Researcher: The target is the B5 domain of the phenylalanine--tRNA ligase beta subunit from Thiobacillus denitrificans: PRREPIELRLSRLRRVAGVELGADQVIRDLAALGCVVEQADERLVVTPPSFRFDLAIEEDLIEEAVRLFGYDRIPA

The starting binder is an antibody Fv: VH: EVQLVQSGAEVKKPGESLKISCKGSGYTFKYHSIGWVRQMPGKGLEWMGIIFLYQSVIRYSPSFQGQVTISADKSISTAYLQWSSLKASDTAMYYCARPVFVSVDGPKNIWGQGTMVTVSS VL: DIQMTQSPSTLSASVGDRVTITCRASQSISSYLAWYQQRPGKAPKLLIYKASSLQSGVPSRFSGSGSGTEFTLTISSLQPDDFATYYCQHYDYSTQIATFGQGTKVEIK

Predicted complex (target, then binder):
Amino acid sequence: PRREPIELRLSRLRRVAGVELGADQVIRDLAALGCVVEQADERLVVTPPSFRFDLAIEEDLIEEAVRLFGYDRIPA
Amino acid sequence: EVQLVQSGAEVKKPGESLKISCKGSGYTFKYHSIGWVRQMPGKGLEWMGIIFLYQSVIRYSPSFQGQVTISADKSISTAYLQWSSLKASDTAMYYCARPVFVSVDGPKNIWGQGTMVTVSS
Amino acid sequence: DIQMTQSPSTLSASVGDRVTITCRASQSISSYLAWYQQRPGKAPKLLIYKASSLQSGVPSRFSGSGSGTEFTLTISSLQPDDFATYYCQHYDYSTQIATFGQGTKVEIK
């Protein structure tokens, strides 16, 4: 079975997260999860790894990106 | 202006090594992928493989796995295709391209001008 | 492996003709298919993506249709600039491997 790519709108992600997230940060975080990520203008086209069945729609990626952003901001 | 500029034509002998380049400009090179396409004289287009620059992921078509090496240097916005030992059958035009990937509106599909590689004794 | 087969291999036509080129996939590829035009001595140019979406700047006489295993590129009224070779291409998001059809050369009659 083929894995469908997921489109992630950077503007929507920024709106949900409430902060400015650069494409570089988002691509890095998703790549660290094992995703293959391509940028198409203001959108990312994301293919999750085969074992991440929980990542199926844009909202799933937004949740992961917001979680990873919060993790990176944990004070020392 | 968004463009991909490839290195110049090459005339080589069998057994020699070769590395050709594809330099991107006018966009943020590292966020995108570069595919390589071979076209033998008088023949059709053949997909060779792709590199996703930020992730450093490389995927080869089965017939090219082990035959060529795809690489990149993100600091100078350049992707490479290289052979360790050329064969006469490697004589072809080689294109780099930002391939069409998606269901999204109008992705920028950009092709380099091509690099002619001639391998003959 | 997914194979892409185009027909016909060569087609002779006159300016003004309606031209139809088909591409068949060896298994279902949904709508992940593109059409390219290549003029002699030039790099390929994208015409259609996602089976039926017209690329910006491409004349409206070009259209694509199909899904699953069978796809069609149509040129409604052939123009002098349209004498070229046309390729279908499938990109598999699961493997990140693309496959071209063997091409269809459209020649002046």

Where do they meet?

Modeller: The heavy chain covers a target helix carrying Asp24, Ile27 and Arg28, and the strand from Val36 to Gln39. The light chain mainly meets the target's opening loop, Arg2 to Pro5. Numbering is sequential along each chain. All structures and outcomes here come from computation, not measurement.

Researcher: Each round is compared with the parent sequence, the best so far. Would light Y93W hurt how this binder sticks?

Modeller: Yes, it's predicted to hurt badly. Light Tyr93, in CDR-L3, rests against target Pro5. Tryptophan may be too bulky there, but the variant has no reliable modelled placement to confirm that.

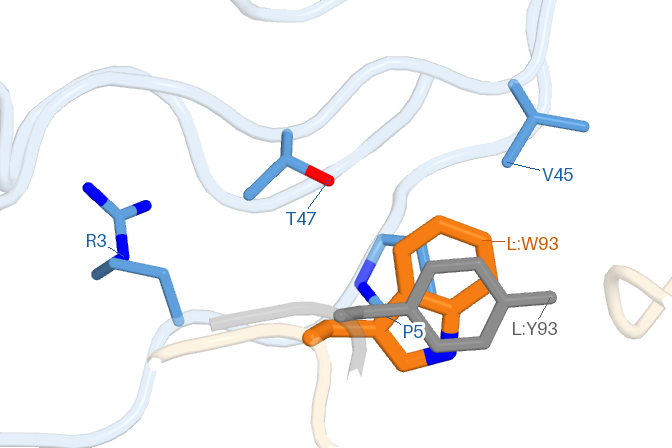
Light Y93W near target Arg3, Pro5, Val45 and Thr47, with the old side chain gray, the new one orange and target residues blue. Throughout, dashed lines are the polar contacts of just the one model drawn; the description keeps to bonds found in a majority of the models.

Researcher: Would light S94A, next door, strengthen the grip?

Modeller: No, predicted binding stays roughly where it was. Serine hydrogen-bonds to the backbone of target Arg3, while alanine, lacking the hydroxyl, leans on Arg2. Some heavy-chain contacts also go, including Lys30's salt bridge to target Asp24, with no evident net cost.

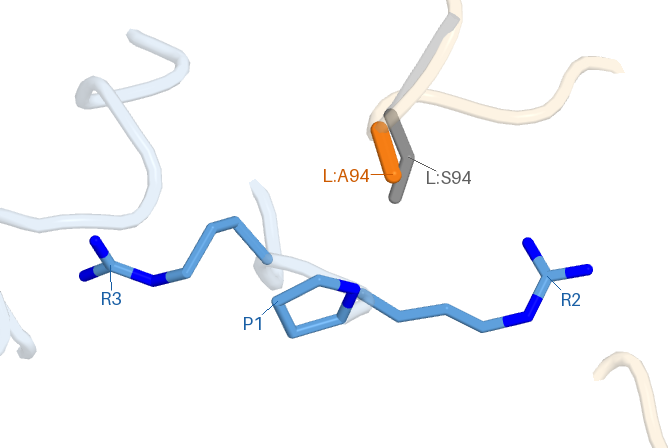
Light S94A beside target Pro1, Arg2 and Arg3.

Researcher: Suppose I say heavy Y54F/D105S would impair recognition. True?

Modeller: Not true; predicted recognition improves. In CDR-H2, Phe54 gives up tyrosine's hydrogen bond to target Arg28 but still lies across Asp24, Ile27 and Arg28. In CDR-H3, Asp105 grazes target Arg43, whereas serine grazes Ala40. The ring may suffice at 54, and losing a negative charge may suit this acidic target, but neither mutation is isolated. Both enter the parent sequence.

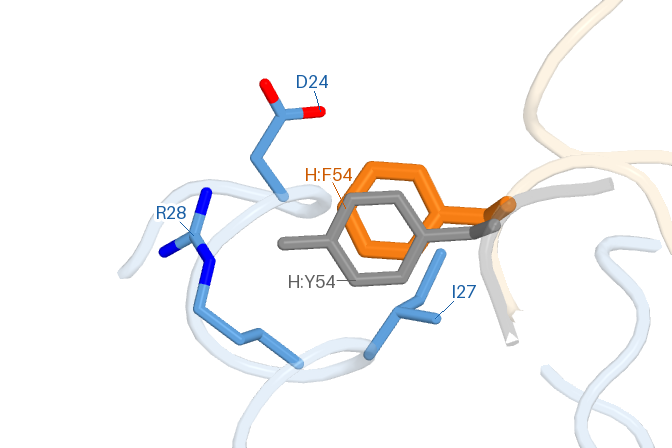
Heavy Y54F against target Asp24, Ile27 and Arg28.

Researcher: Is heavy V102L an improvement or a regression?

Modeller: Neither; it's predicted to perform on par. The longer CDR-H3 side chain trades target Val45 for Glu7. Light Tyr93 picks up Val45, and heavy Tyr31 gains a hydrogen bond to the target's Asp24 backbone. The rearrangement apparently evens out, and valine stays.

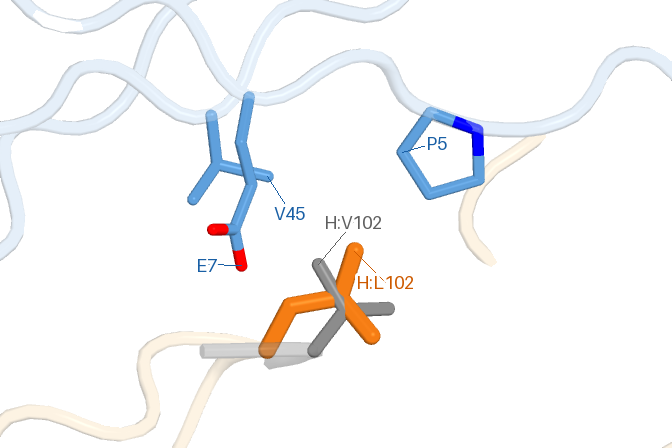
Heavy V102L near target Pro5, Glu7 and Val45.

Researcher: Would light Y32W hurt binding?

Modeller: No, likely no real effect. In CDR-L1, tryptophan keeps tyrosine's contact with target Glu4 and Pro5 but loses the hydrogen bond to Glu4. That suggests aromatic surface can do the job alone. The parent keeps tyrosine.

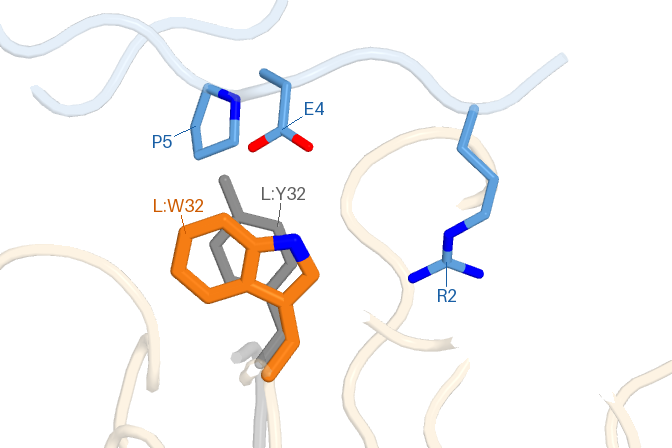
Light Y32W beside target Arg2, Glu4 and Pro5.

Researcher: Would heavy P107T tighten the hold?

Modeller: No, the computed hold is about the same. This CDR-H3 proline only brushes target Ala40. Threonine settles against it and hydrogen-bonds to the Asp41 backbone, while heavy Gln55 reaches target Ala31. The added contacts bring no clear benefit, so the mutation isn't kept.

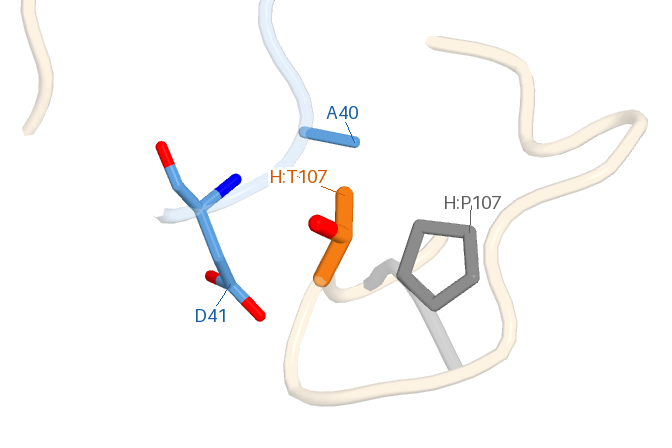
Heavy P107T beside target Ala40 and Asp41.

Researcher: Heavy R59P with light Y93H would impair recognition: true?

Modeller: True, the prediction is impaired recognition. Heavy Arg59, in CDR-H2, skims target Val36, and proline makes no lasting contact. Light His93 still meets target Pro5, with a smaller, more polar ring. Proline might distort the backbone, or histidine might cover Pro5 less well; the pair doesn't separate these explanations.

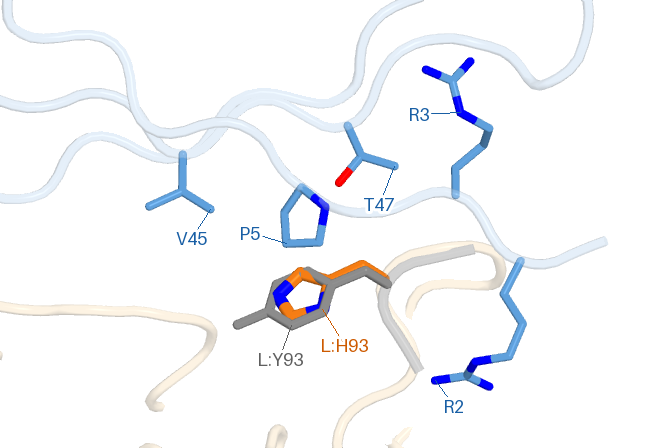
Light Y93H near target Arg2, Arg3, Pro5, Val45 and Thr47.

Researcher: Improvement or regression for heavy K30A/F101L?

Modeller: A predicted regression. In CDR-H1, alanine cannot make Lys30's salt bridge to target Asp24, and neighbouring Tyr31 loses its contact with Ala23 and its hydrogen bond to Asp24. In CDR-H3, Leu101 lies against target Glu38 as phenylalanine does. The visible damage is at the helix, though both mutations could contribute.

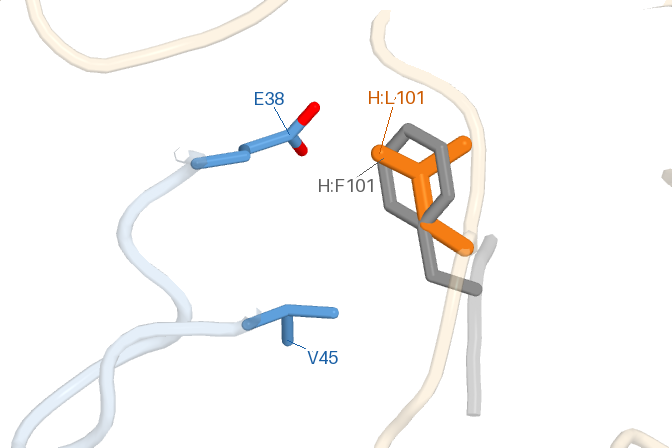
Heavy F101L near target Glu38 and Val45.

Researcher: Would heavy S33G/Q55N hurt how it sticks?

Modeller: Yes, it's expected to hurt severely. In the parent, CDR-H1's Ser33 hydrogen-bonds to target Glu38 through both backbone and side chain. CDR-H2's Gln55 touches target Val37 and bonds to its backbone. Glycine has no hydroxyl and asparagine has less reach, so two anchors on the strand may fail together. That is inference, since the variant finds no dependable position on the target.

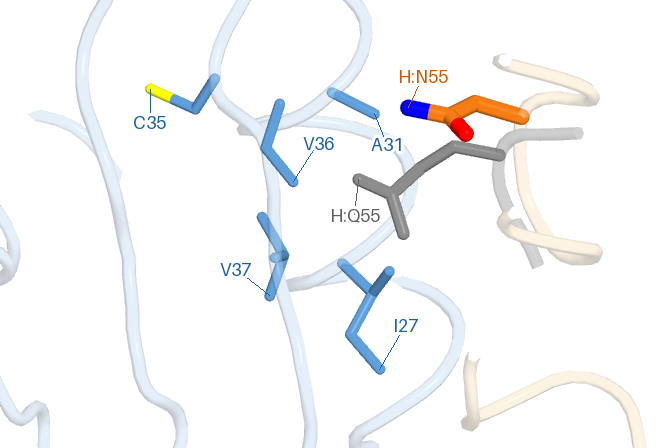
Heavy Q55N near target Ile27, Ala31, Cys35, Val36 and Val37.

Researcher: Would light S94G strengthen the grip?

Modeller: No, modelled binding hardly moves. The hydrogen bond to target Arg3 goes, glycine makes no stable contact instead, and light Tyr32 slips off target Pro5. As with alanine, the hydroxyl looks dispensable. The parent is unchanged.

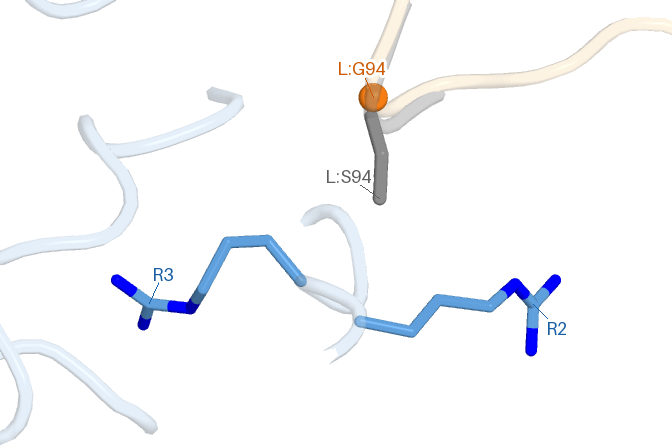
Light S94G beside target Arg2 and Arg3.

Researcher: Heavy F101L alone would impair recognition. Is that so?

Modeller: No, predicted recognition stays steady, and the parent stands. Leucine keeps the contact with target Glu38, and heavy Ser103 gains a hydrogen bond to target Glu7. This points to K30A as the likelier cause of the earlier regression. Since the salt bridge also vanishes harmlessly with light S94A, the disturbance to heavy Tyr31 may be part of that cost.

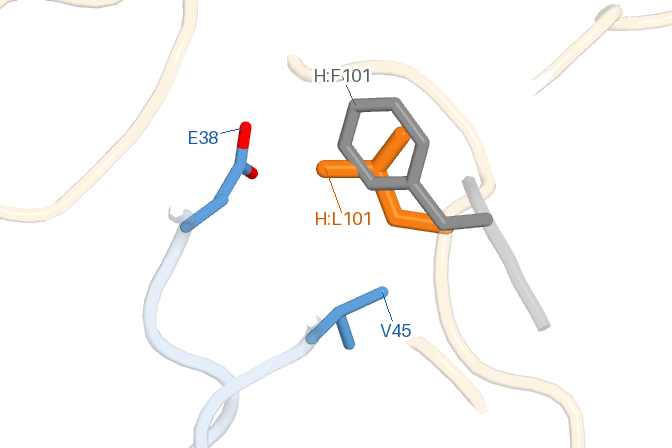
Heavy F101L, as a single mutation, near target Glu38 and Val45.

Researcher: Is heavy F101E with light Y32D better or worse than the parent?

Modeller: A large predicted regression. Heavy Phe101 sits against target Glu38, and light Tyr32 against target Glu4 and Pro5. Each mutation replaces a ring with a negative charge beside a glutamate, so repulsion and lost packing are plausible. The modelled complex is too uncertain to read, and neither mutation can be singled out.

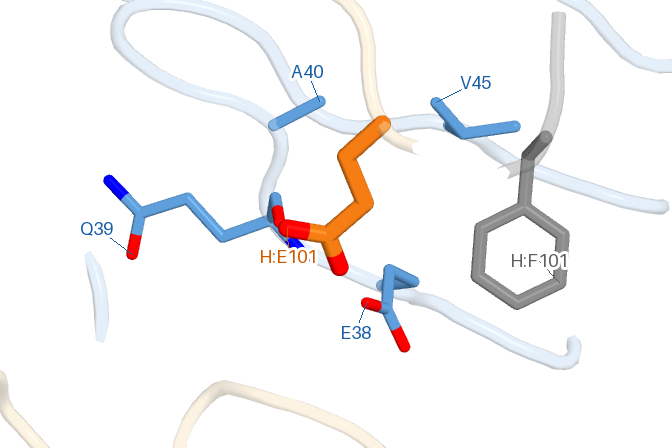
Heavy F101E, with the variant laid onto the parent's pose, near target Glu38, Gln39, Ala40 and Val45.

Researcher: Would heavy F54Q with light S94L hurt binding?

Modeller: Yes, it's predicted to hurt. Heavy Gln54 hydrogen-bonds to target Asp24 and touches Ile27, but no longer covers Arg28. Light Leu94 swaps serine's hydrogen bond for packing against target Arg2 and Arg3. Small gains at heavy Tyr31 and Gln55 don't compensate. Since light 94 tolerates losing its hydroxyl, I suspect the missing ring, though leucine's bulk isn't tested alone.

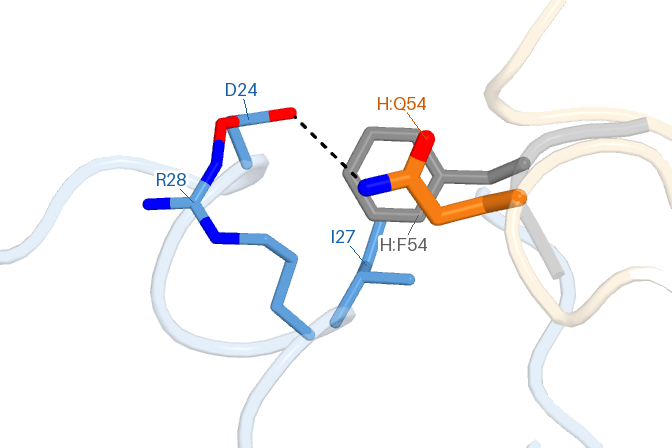
Heavy F54Q against target Asp24, Ile27 and Arg28.

Researcher: Would heavy F54W/S103N strengthen the grip?

Modeller: No, the predicted grip weakens. Trp54 keeps target Ile27 and Arg28 but loses Asp24. In CDR-H3, Asn103 loses serine's faint contact with target Glu7, while heavy Val104 gains target Val45. The larger ring may fit the helix less well, but asparagine could share responsibility.

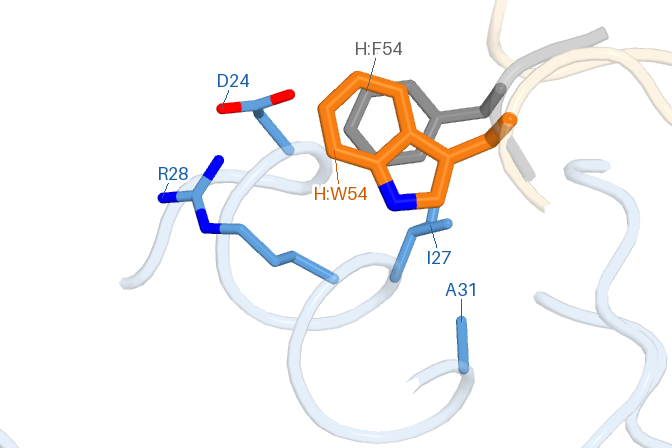
Heavy F54W near target Asp24, Ile27, Arg28 and Ala31.

Researcher: Heavy Y31W with light S28N would impair recognition. True?

Modeller: True, according to the prediction. Heavy Tyr31 links helix and strand, touching target Ala23, Asp24, Ile27 and Gln39, with hydrogen bonds to Asp24 and the Gln39 backbone. Tryptophan retains only the packing with Asp24 and Ile27. Light Ser28, in CDR-L1, merely grazes target Arg2, and asparagine loses that. The heavy mutation looks costlier, though it isn't isolated.

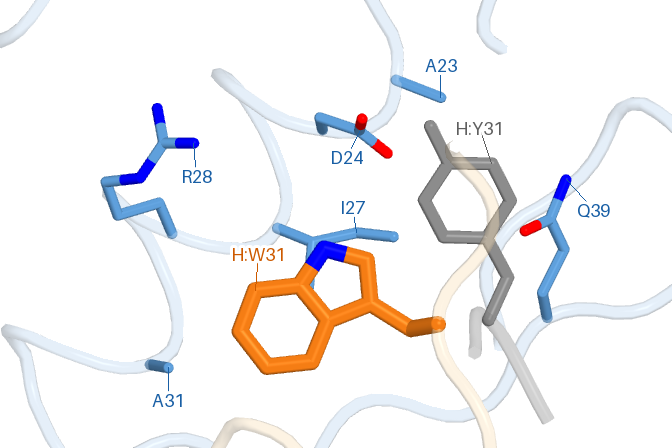
Heavy Y31W near target Ala23, Asp24, Ile27, Arg28, Ala31 and Gln39.

Researcher: Improvement or regression for heavy V57I/P99G?

Modeller: A predicted improvement, and both join the parent sequence. In CDR-H2, isoleucine just reaches target Val36, where valine has no consistent contact. In CDR-H3, Gly99 brushes target Glu38 as proline does. Heavy Tyr31 adds a hydrogen bond to the target's Asp24 backbone. Extra hydrophobic reach or a freer loop could help, but these small contact changes don't settle which.

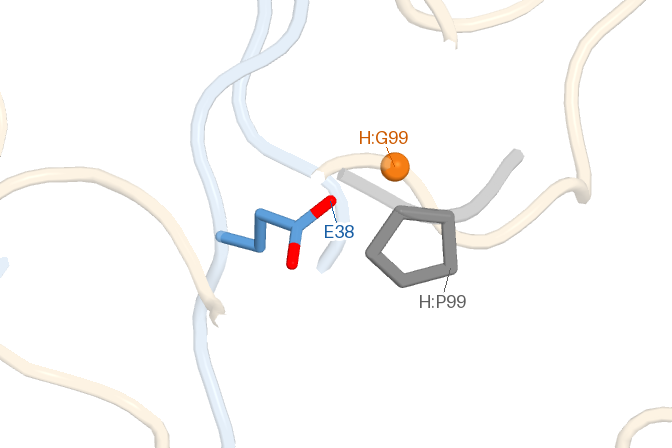
Heavy P99G beside target Glu38.

Researcher: Would heavy L53P hurt how the binder sticks?

Modeller: No, it should help, actually, and it's carried forward. Neither residue at this CDR-H2 position holds any contact with the target. The one gain is distant, a hydrogen bond from light Gln27 to target Arg2. Proline might steady the loop between heavy Phe52 and Phe54, but the contacts don't explain the result.

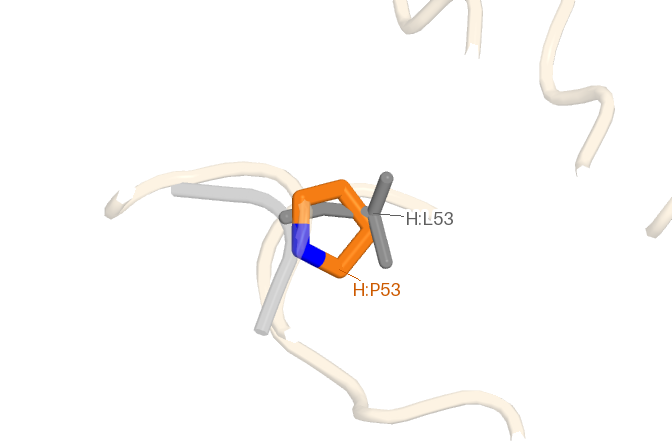
Heavy L53P, with no target residue close enough to be drawn.

Researcher: Which design comes out best overall?

Modeller: The one carrying heavy L53P/Y54F/V57I/P99G/D105S, with the light chain unchanged. It is predicted to bind far better than the start, and its modelled interface is confident.

Its sequence is: VH: EVQLVQSGAEVKKPGESLKISCKGSGYTFKYHSIGWVRQMPGKGLEWMGIIFPFQSIIRYSPSFQGQVTISADKSISTAYLQWSSLKASDTAMYYCARGVFVSVSGPKNIWGQGTMVTVSS VL: DIQMTQSPSTLSASVGDRVTITCRASQSISSYLAWYQQRPGKAPKLLIYKASSLQSGVPSRFSGSGSGTEFTLTISSLQPDDFATYYCQHYDYSTQIATFGQGTKVEIK

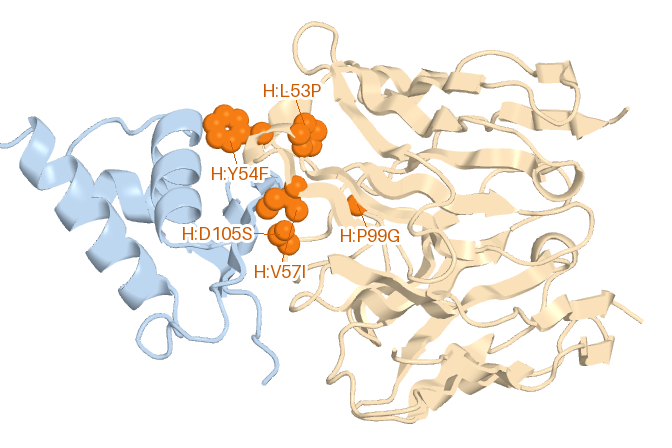
The whole final complex, with the target pale blue, the binder pale orange and the side chains that differ from the start as orange spheres.

Researcher: So what does this target want from a binder?

Modeller: At the helix, the predictions favor heavy Lys30 beside target Asp24, heavy Tyr31 reaching across to Gln39, and heavy Phe54 over Asp24, Ile27 and Arg28. Along the strand, they favor hydrogen-bonding side chains, heavy Ser33 for target Glu38 and heavy Gln55 for the Cys35 and Val37 backbone. Heavy Phe52 and Ile57 cover target Val36, and heavy 101 takes phenylalanine or leucine against Glu38.

At the opening loop, they favor light Tyr93 on target Pro5 and an aromatic at light 32, while light Asp92 pairs with target Arg2. Light 94 accepts serine, alanine or glycine. Behind the contacts, heavy Pro53 is favored, as are heavy Gly99 and Ser105, though those two are only seen alongside other mutations.

The predictions argue against tryptophan at light 93. With the caution due to paired mutations, they also argue against tryptophan at heavy 31 or 54, glutamine at heavy 54, shortening the polar anchors at heavy 30, 33 and 55, and placing acids opposite target Glu4 and Glu38.